Client: My target is a bacterial ABM domain-containing protein, and the site is a helical stretch and the strand beside it.

The target sequence is: MSFVAISKVKFPPALKEAIHAFGLEMVAEAKSQAGLISISFHQSHDENETMMYWEWESQEDHERCMQSEDWNVLMKKSGTLFQSSDVVFSIQTYNRLA

My starting 71-residue minibinder is: GSIQEIIEIFDEFNETYKKYKASGDPKDLKRLRELIDLFIEVVANSPKLQKNAFAAMLLSAMKLSFEGITN

How do they meet?

Consultant: Binder helix 1 lies along target Glu63, Gln67, Asn72 and Lys76, while helix 3 covers greasier ground, including target Met75, Phe82 and Phe89. Every structure and effect on binding here comes from computation, not experiment.

Client: Does the mutant with A56V and A61N bind more tightly than the starting design?

Consultant: Yes, it is predicted to bind far more tightly, and it becomes the current lead. In helix 3, Ala61 only grazes target Met66 and Met75, whereas Asn61 hydrogen-bonds to the target's Met66 backbone and to Trp71. Binder Val56 makes only light contact with target Phe89. The new bonds are the likelier explanation, though the mutations arrive together.

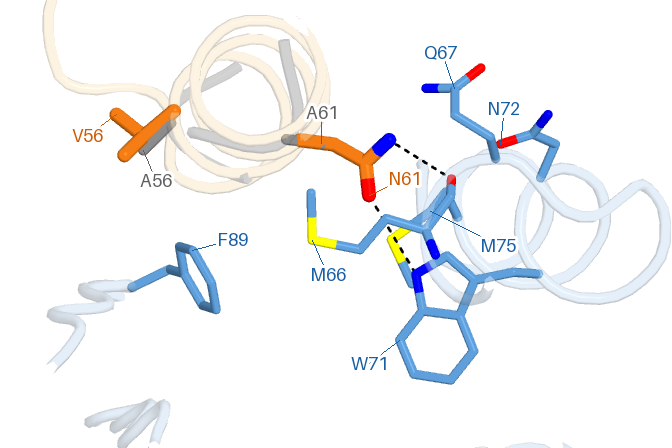
A61N and A56V near target Met66, Trp71 and Phe89, with old side chains gray, new ones orange and target residues blue. Only one of the repeated predictions is pictured each time, with dashes for its possible hydrogen bonds; the description keeps to bonds found in a majority of the models.

Client: Would the mutant with I3F and Q50E outcompete the current lead for the target?

Consultant: Plausibly it would, going by the prediction, so both mutations are kept. Binder residue 3, in helix 1, rests against target Gln83 before and after, and loop residue 50 has no lasting target contact either way. A ring may cover Gln83 more fully, but the contacts don't settle it.

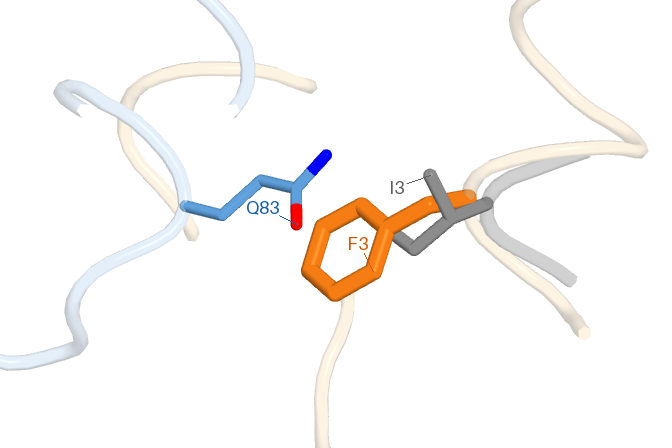
I3F beside target Gln83.

Client: How does the mutant with F3I and V56A fare against the current lead?

Consultant: It is predicted to fare worse, so the lead stands. Binder Ile3 still meets target Gln83, but Ala56 scarcely reaches target Phe89, which Val56 contacts in the lead. Either reversion could cost some buried surface.

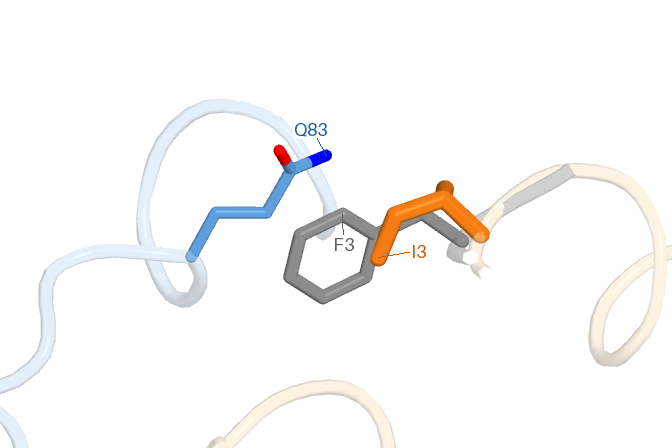
F3I beside target Gln83.

Client: Is my colleague right that the mutant with N14V and L64N binds more poorly than the current lead?

Consultant: Yes, the prediction agrees, and both are dropped. Valine in helix 1 cannot make the hydrogen bond from binder Asn14 to target Gln67. In helix 3, Leu64 nestles against target Met66, Ile91 and Thr93, while Asn64 keeps only Met66. Each mutation seems to mismatch its surroundings, one too greasy and the other too polar.

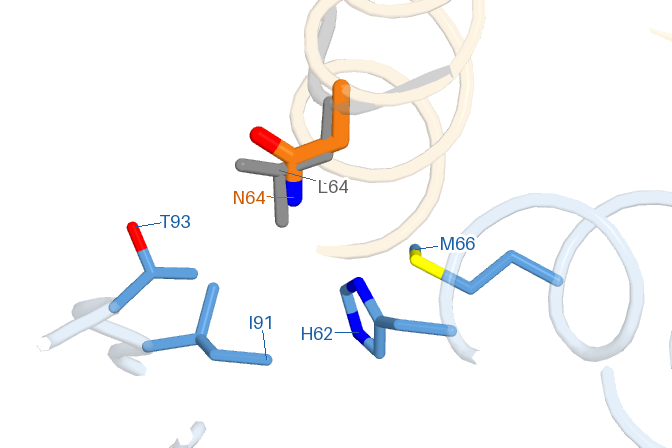
L64N among target His62, Met66, Ile91 and Thr93.

Client: What happens to binding if we go with K18E and A53S?

Consultant: Predicted binding gets weaker, so neither stays. Binder Lys18, in helix 1, forms a salt bridge with target Glu69, which glutamate cannot. In helix 3, Ser53 keeps alanine's contacts and adds hydrogen bonds to the backbone of target Val87, Val88 and Phe89. Those may not repay the lost bridge, or burying a hydroxyl may carry its own cost.

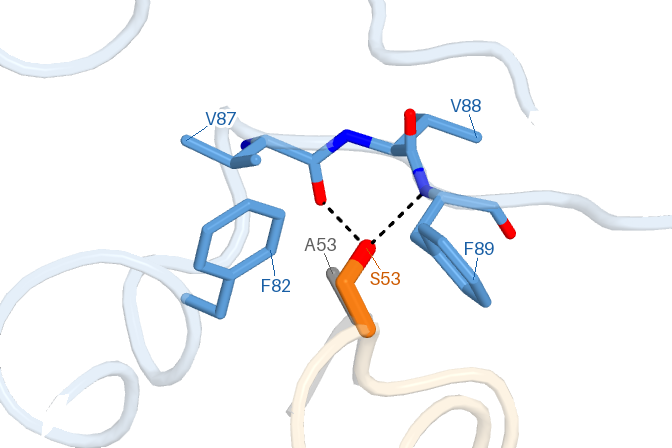
A53S against target Phe82, Val87, Val88 and Phe89.

Client: Do N61W and S65I leave binding unchanged?

Consultant: No, predicted binding falls sharply, and the lead stays. Binder Trp61 spreads over target Met66, Trp71, Met75, Phe89 and Ile91, but loses asparagine's hydrogen bonds. Further along helix 3, Ile65 trades serine's bond to target Gln67 for contact with Met66. Extra greasy contact apparently cannot replace these polar links.

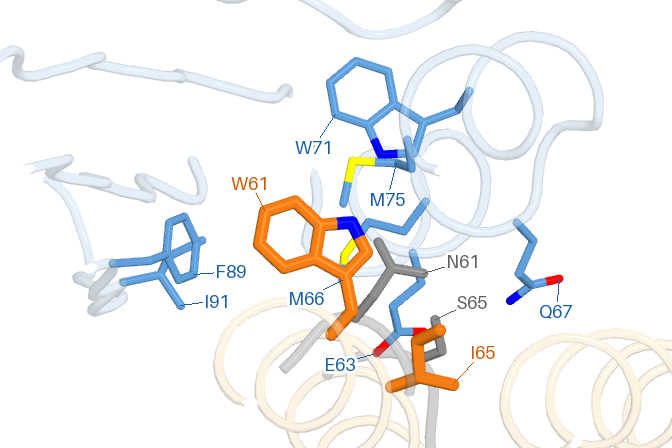
N61W and S65I near target Met66, Gln67, Trp71 and Met75.

Client: Does the N14H mutant bind more tightly than the current lead?

Consultant: Yes, it is predicted to bind more tightly, and it becomes the current lead. Binder Asn14 hydrogen-bonds to target Gln67 and touches Asn72. His14 keeps both partners and adds bonds to the target's Gln67 backbone and to Glu69, probably because its ring reaches further while still donating and accepting hydrogen bonds. Elsewhere, binder Lys21 gains a salt bridge with target Glu63, and binder Asn61 switches from target Trp71 to Gln67.

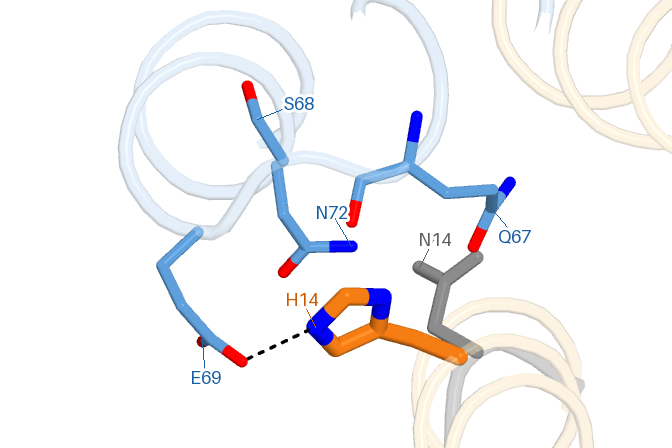
N14H beside target Gln67, Ser68, Glu69 and Asn72.

Client: Would the N61Y mutant outcompete the current lead?

Consultant: No, it is expected to lose, so asparagine stays. Binder Tyr61 lies against target Met66, Trp71, Met75 and Phe89, but the hydrogen bonds to the Met66 backbone and Gln67 disappear. This lone mutation suggests that, despite its greasy neighbours, the position suits a compact polar side chain better than a large ring.

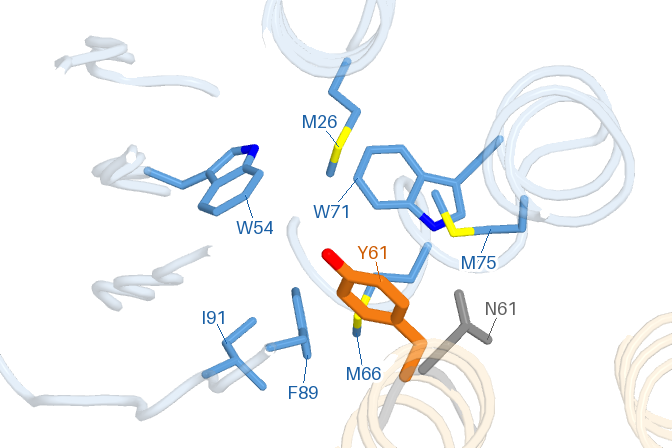
N61Y among target Met66, Trp71, Met75 and Phe89.

Client: How does the mutant with F10L and L64I compare with the current lead?

Consultant: It fares far worse in the prediction and is set aside. In helix 1, Phe10 lies across target Asn72, Met75 and Lys76, whereas leucine just brushes Asn72. Binder Ile64 keeps target Ile91 and Thr93 but loses His62. Both replacements are hydrophobic, so size and shape are the likely issue.

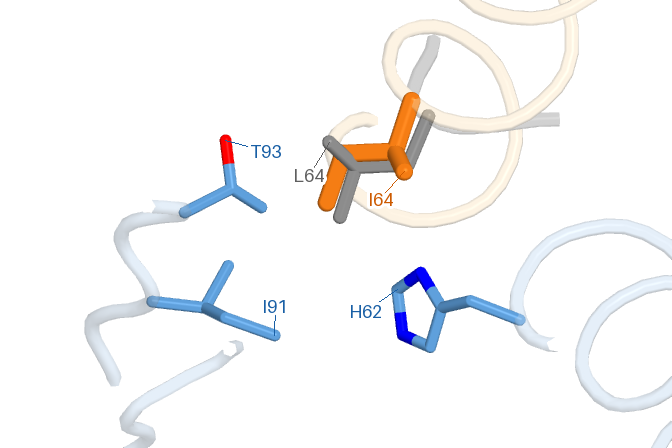
L64I beside target His62, Ile91 and Thr93.

Client: My colleague thinks the mutant with D11I and E67K binds more poorly than the current lead. Is that true?

Consultant: Yes, modelled binding is poorer, and neither is kept. In helix 1, Ile11 still touches target Lys76 but cannot form aspartate's salt bridge with it. Binder residue 67, in helix 3, only skims the target with either charge. The lost bridge is the more evident cost, although the charge reversal may contribute.

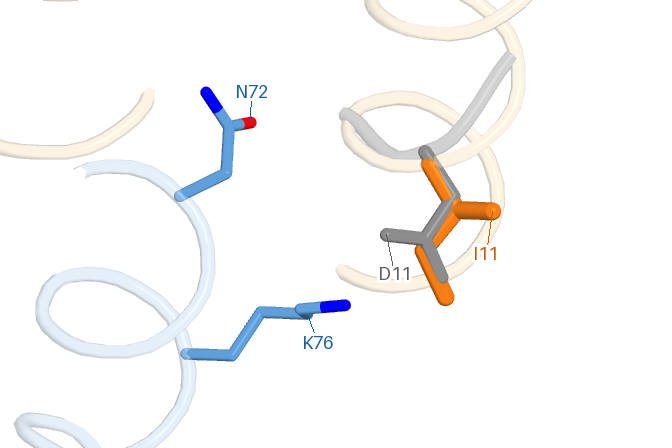
D11I near target Asn72 and Lys76.

Client: What happens to binding with F3H and E67T?

Consultant: It is expected to weaken, so the lead holds. Binder His3 stays against target Gln83 and even adds a hydrogen bond, while binder Thr67, like glutamate, hardly meets target Gln59. Nearby, binder Asn52 and Asn71 lose their packing against target Gln83 and Gln59 respectively. The contacts give no clear culprit.

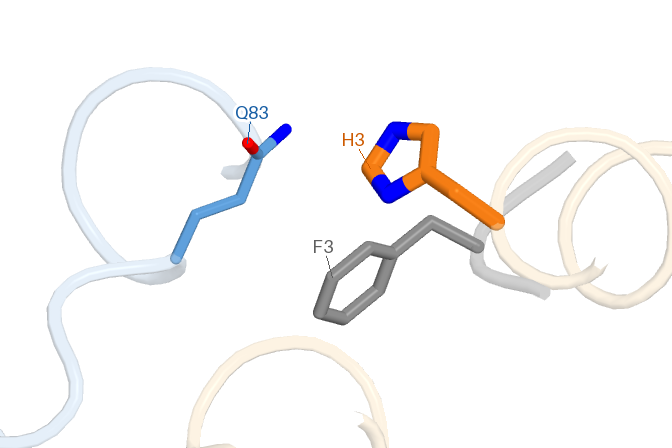
F3H beside target Gln83.

Client: Is binding unchanged by F10W and Y17D?

Consultant: No, computed binding drops a long way, and both are discarded. Binder Trp10 keeps phenylalanine's partners and adds a hydrogen bond to target Asn72. Further along helix 1, Tyr17 hydrogen-bonds to target Glu63, whereas Asp17 puts a negative charge beside it. Repulsion is a plausible cause, but tryptophan's bulk could also matter, since binder Asn61 loses its hydrogen bonds.

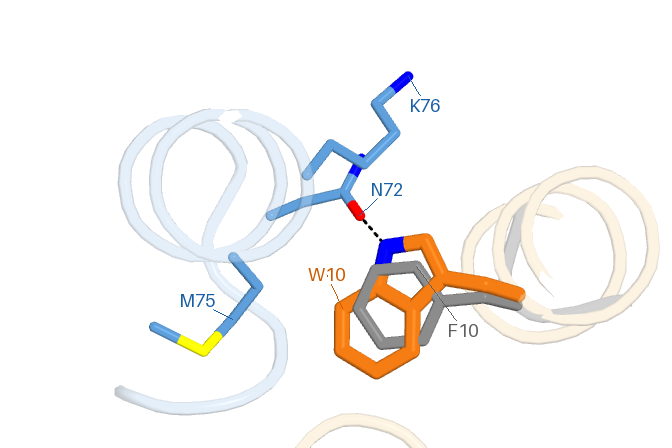
F10W against target Asn72, Met75 and Lys76.

Client: Does the mutant with F10Q and K21F bind more tightly than the current lead?

Consultant: No, far less tightly by prediction, so the lead is unchanged. Binder Gln10 hydrogen-bonds to target Asn72 but gives up the ring's packing on Asn72, Met75 and Lys76. In helix 1 as well, Phe21 loses lysine's salt bridge with target Glu63 and finds no stable partner. Either loss could matter.

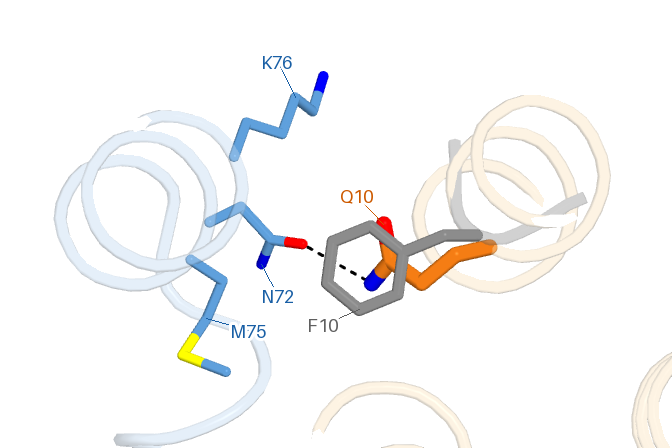
F10Q near target Asn72, Met75 and Lys76.

Client: Would the mutant with F3I and H14N outcompete the current lead?

Consultant: No, it is predicted to lose by a wide margin, and it is dropped. Binder Asn14 bonds to target Gln67 and Asn72 but loses histidine's links to Glu69 and the Gln67 backbone. Binder Ile3 still touches target Gln83. Histidine's advantage has already appeared on its own, so its removal probably explains part of the fall.

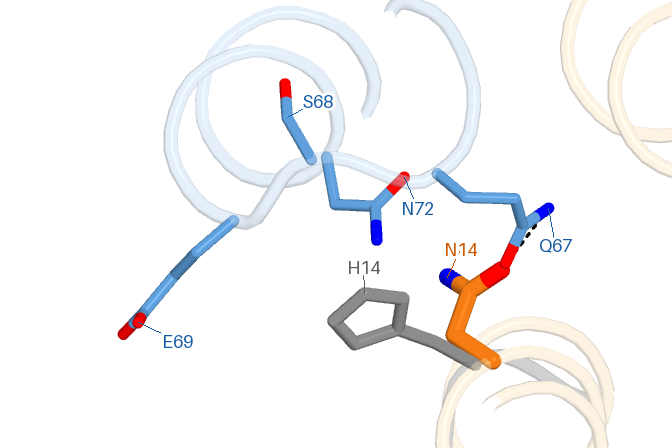
H14N near target Gln67, Glu69 and Asn72.

Client: How does the mutant with H14N and V56A fare against the current lead?

Consultant: Worse, according to the prediction, so neither is adopted. Binder Asn14 retains just its bond to target Gln67, and Ala56 draws back from target Phe89. Binder Phe13 and Lys21 also lose their contacts with target Gln67 and Glu63, suggesting that histidine helps seat its stretch of helix 1.

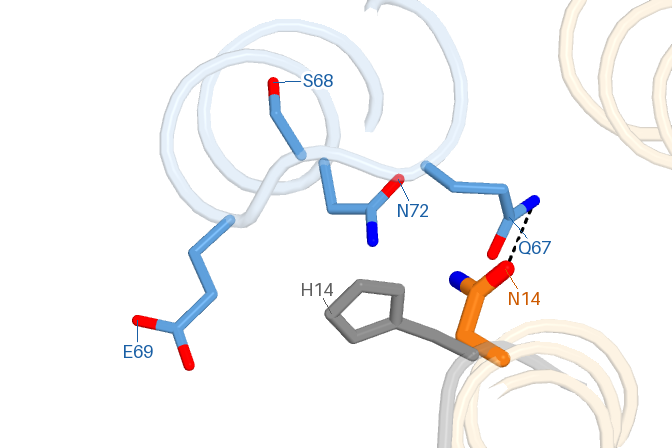
H14N alongside target Gln67, Ser68, Glu69 and Asn72.

Client: Is it true, as my colleague thinks, that the mutant with I7V and D11L binds more poorly than the current lead?

Consultant: Yes, that is the predicted outcome, and the lead remains. In helix 1, Val7 loses isoleucine's faint contact with target Lys76, and Leu11 touches that lysine without a salt bridge. This echoes D11I and points to a preference for negative charge there, though neither mutation appears alone.

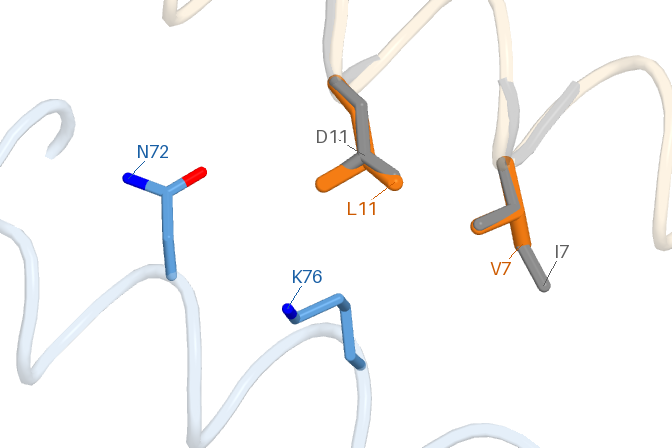
D11L and I7V near target Asn72 and Lys76.

Client: What happens if we go with I7W and N61R?

Consultant: Predicted binding gets much weaker, so both are left out. Binder Trp7 settles on target Met75 and Lys76, while binder Phe10 loses those contacts and Asn72, as if crowded out. Binder Arg61 touches target Met66 without asparagine's hydrogen bonds, so being polar does not seem to be enough at that position.

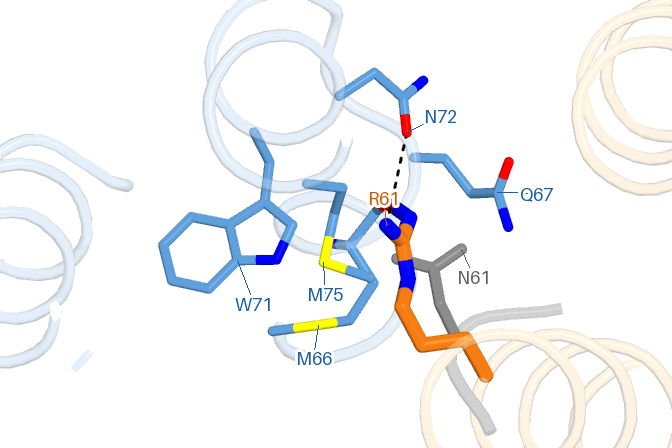
N61R near target Met66, Gln67, Trp71 and Met75.

Client: Does K21P leave binding unchanged?

Consultant: No, modelled binding goes down, and lysine stays. Binder Pro21 cannot form the salt bridge with target Glu63, and binder Tyr17 loses its hold on that glutamate too. Proline may also distort helix 1, so charge need not be the whole explanation.

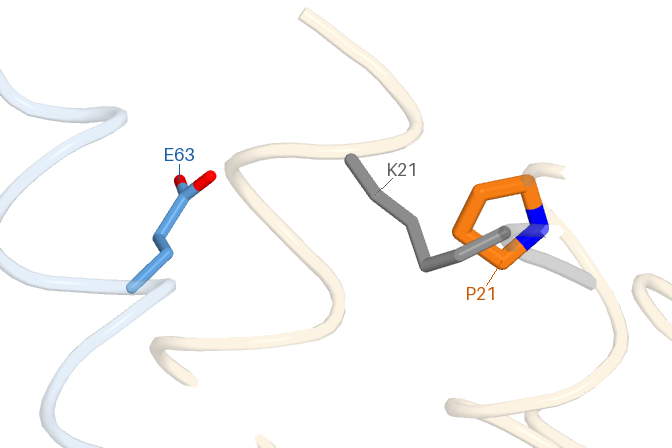
K21P near target Glu63.

Client: Which design comes out best overall?

Consultant: The one carrying I3F, N14H, Q50E, A56V and A61N. It is predicted to bind far better than the starting design, and its modelled interface is a confident one.

Its sequence is: GSFQEIIEIFDEFHETYKKYKASGDPKDLKRLRELIDLFIEVVANSPKLEKNAFAVMLLSNMKLSFEGITN

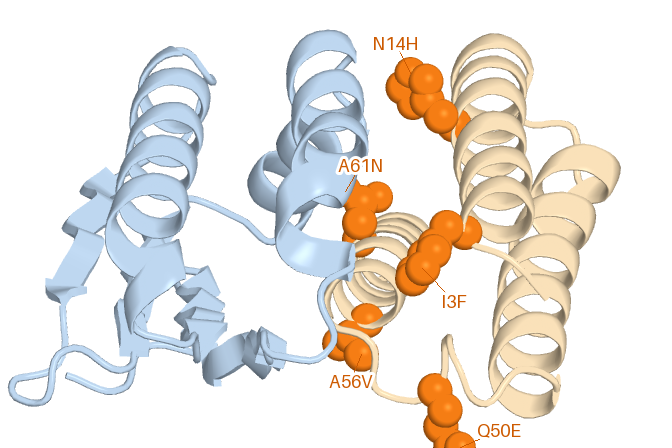
The whole final complex, with the target pale blue, the binder pale orange and side chains that differ from the start as orange spheres.

Client: So what does this target want from a binder?

Consultant: On binder helix 1, the predictions favor His14 bonding to target Gln67 and Glu69, Phe10 lying across target Asn72, Met75 and Lys76, and Tyr17 bonding to target Glu63. They also favor complementary charges, with binder Asp11 facing target Lys76, binder Lys18 facing target Glu69, and binder Lys21 facing target Glu63.

On helix 3, they favor compact, polar Asn61 reaching the target's Met66 backbone, with binder Ser65 bonding to target Gln67 and binder Leu64 against target His62, Ile91 and Thr93. Binder Ala53, Phe54, Val56 and Met57 cover the hydrophobic patch around target Phe82 and Phe89, though Phe54 and Met57 are never varied. Binder Phe3 against target Gln83 is a more tentative preference.

The predictions argue against bulky residues at binder position 61, replacing Phe10, breaking the salt bridges, putting acids beside the target's glutamates, and proline at position 21. Much of this rests on paired mutations, so the firmest lessons concern binder positions 14, 21 and 61, each of which is changed alone.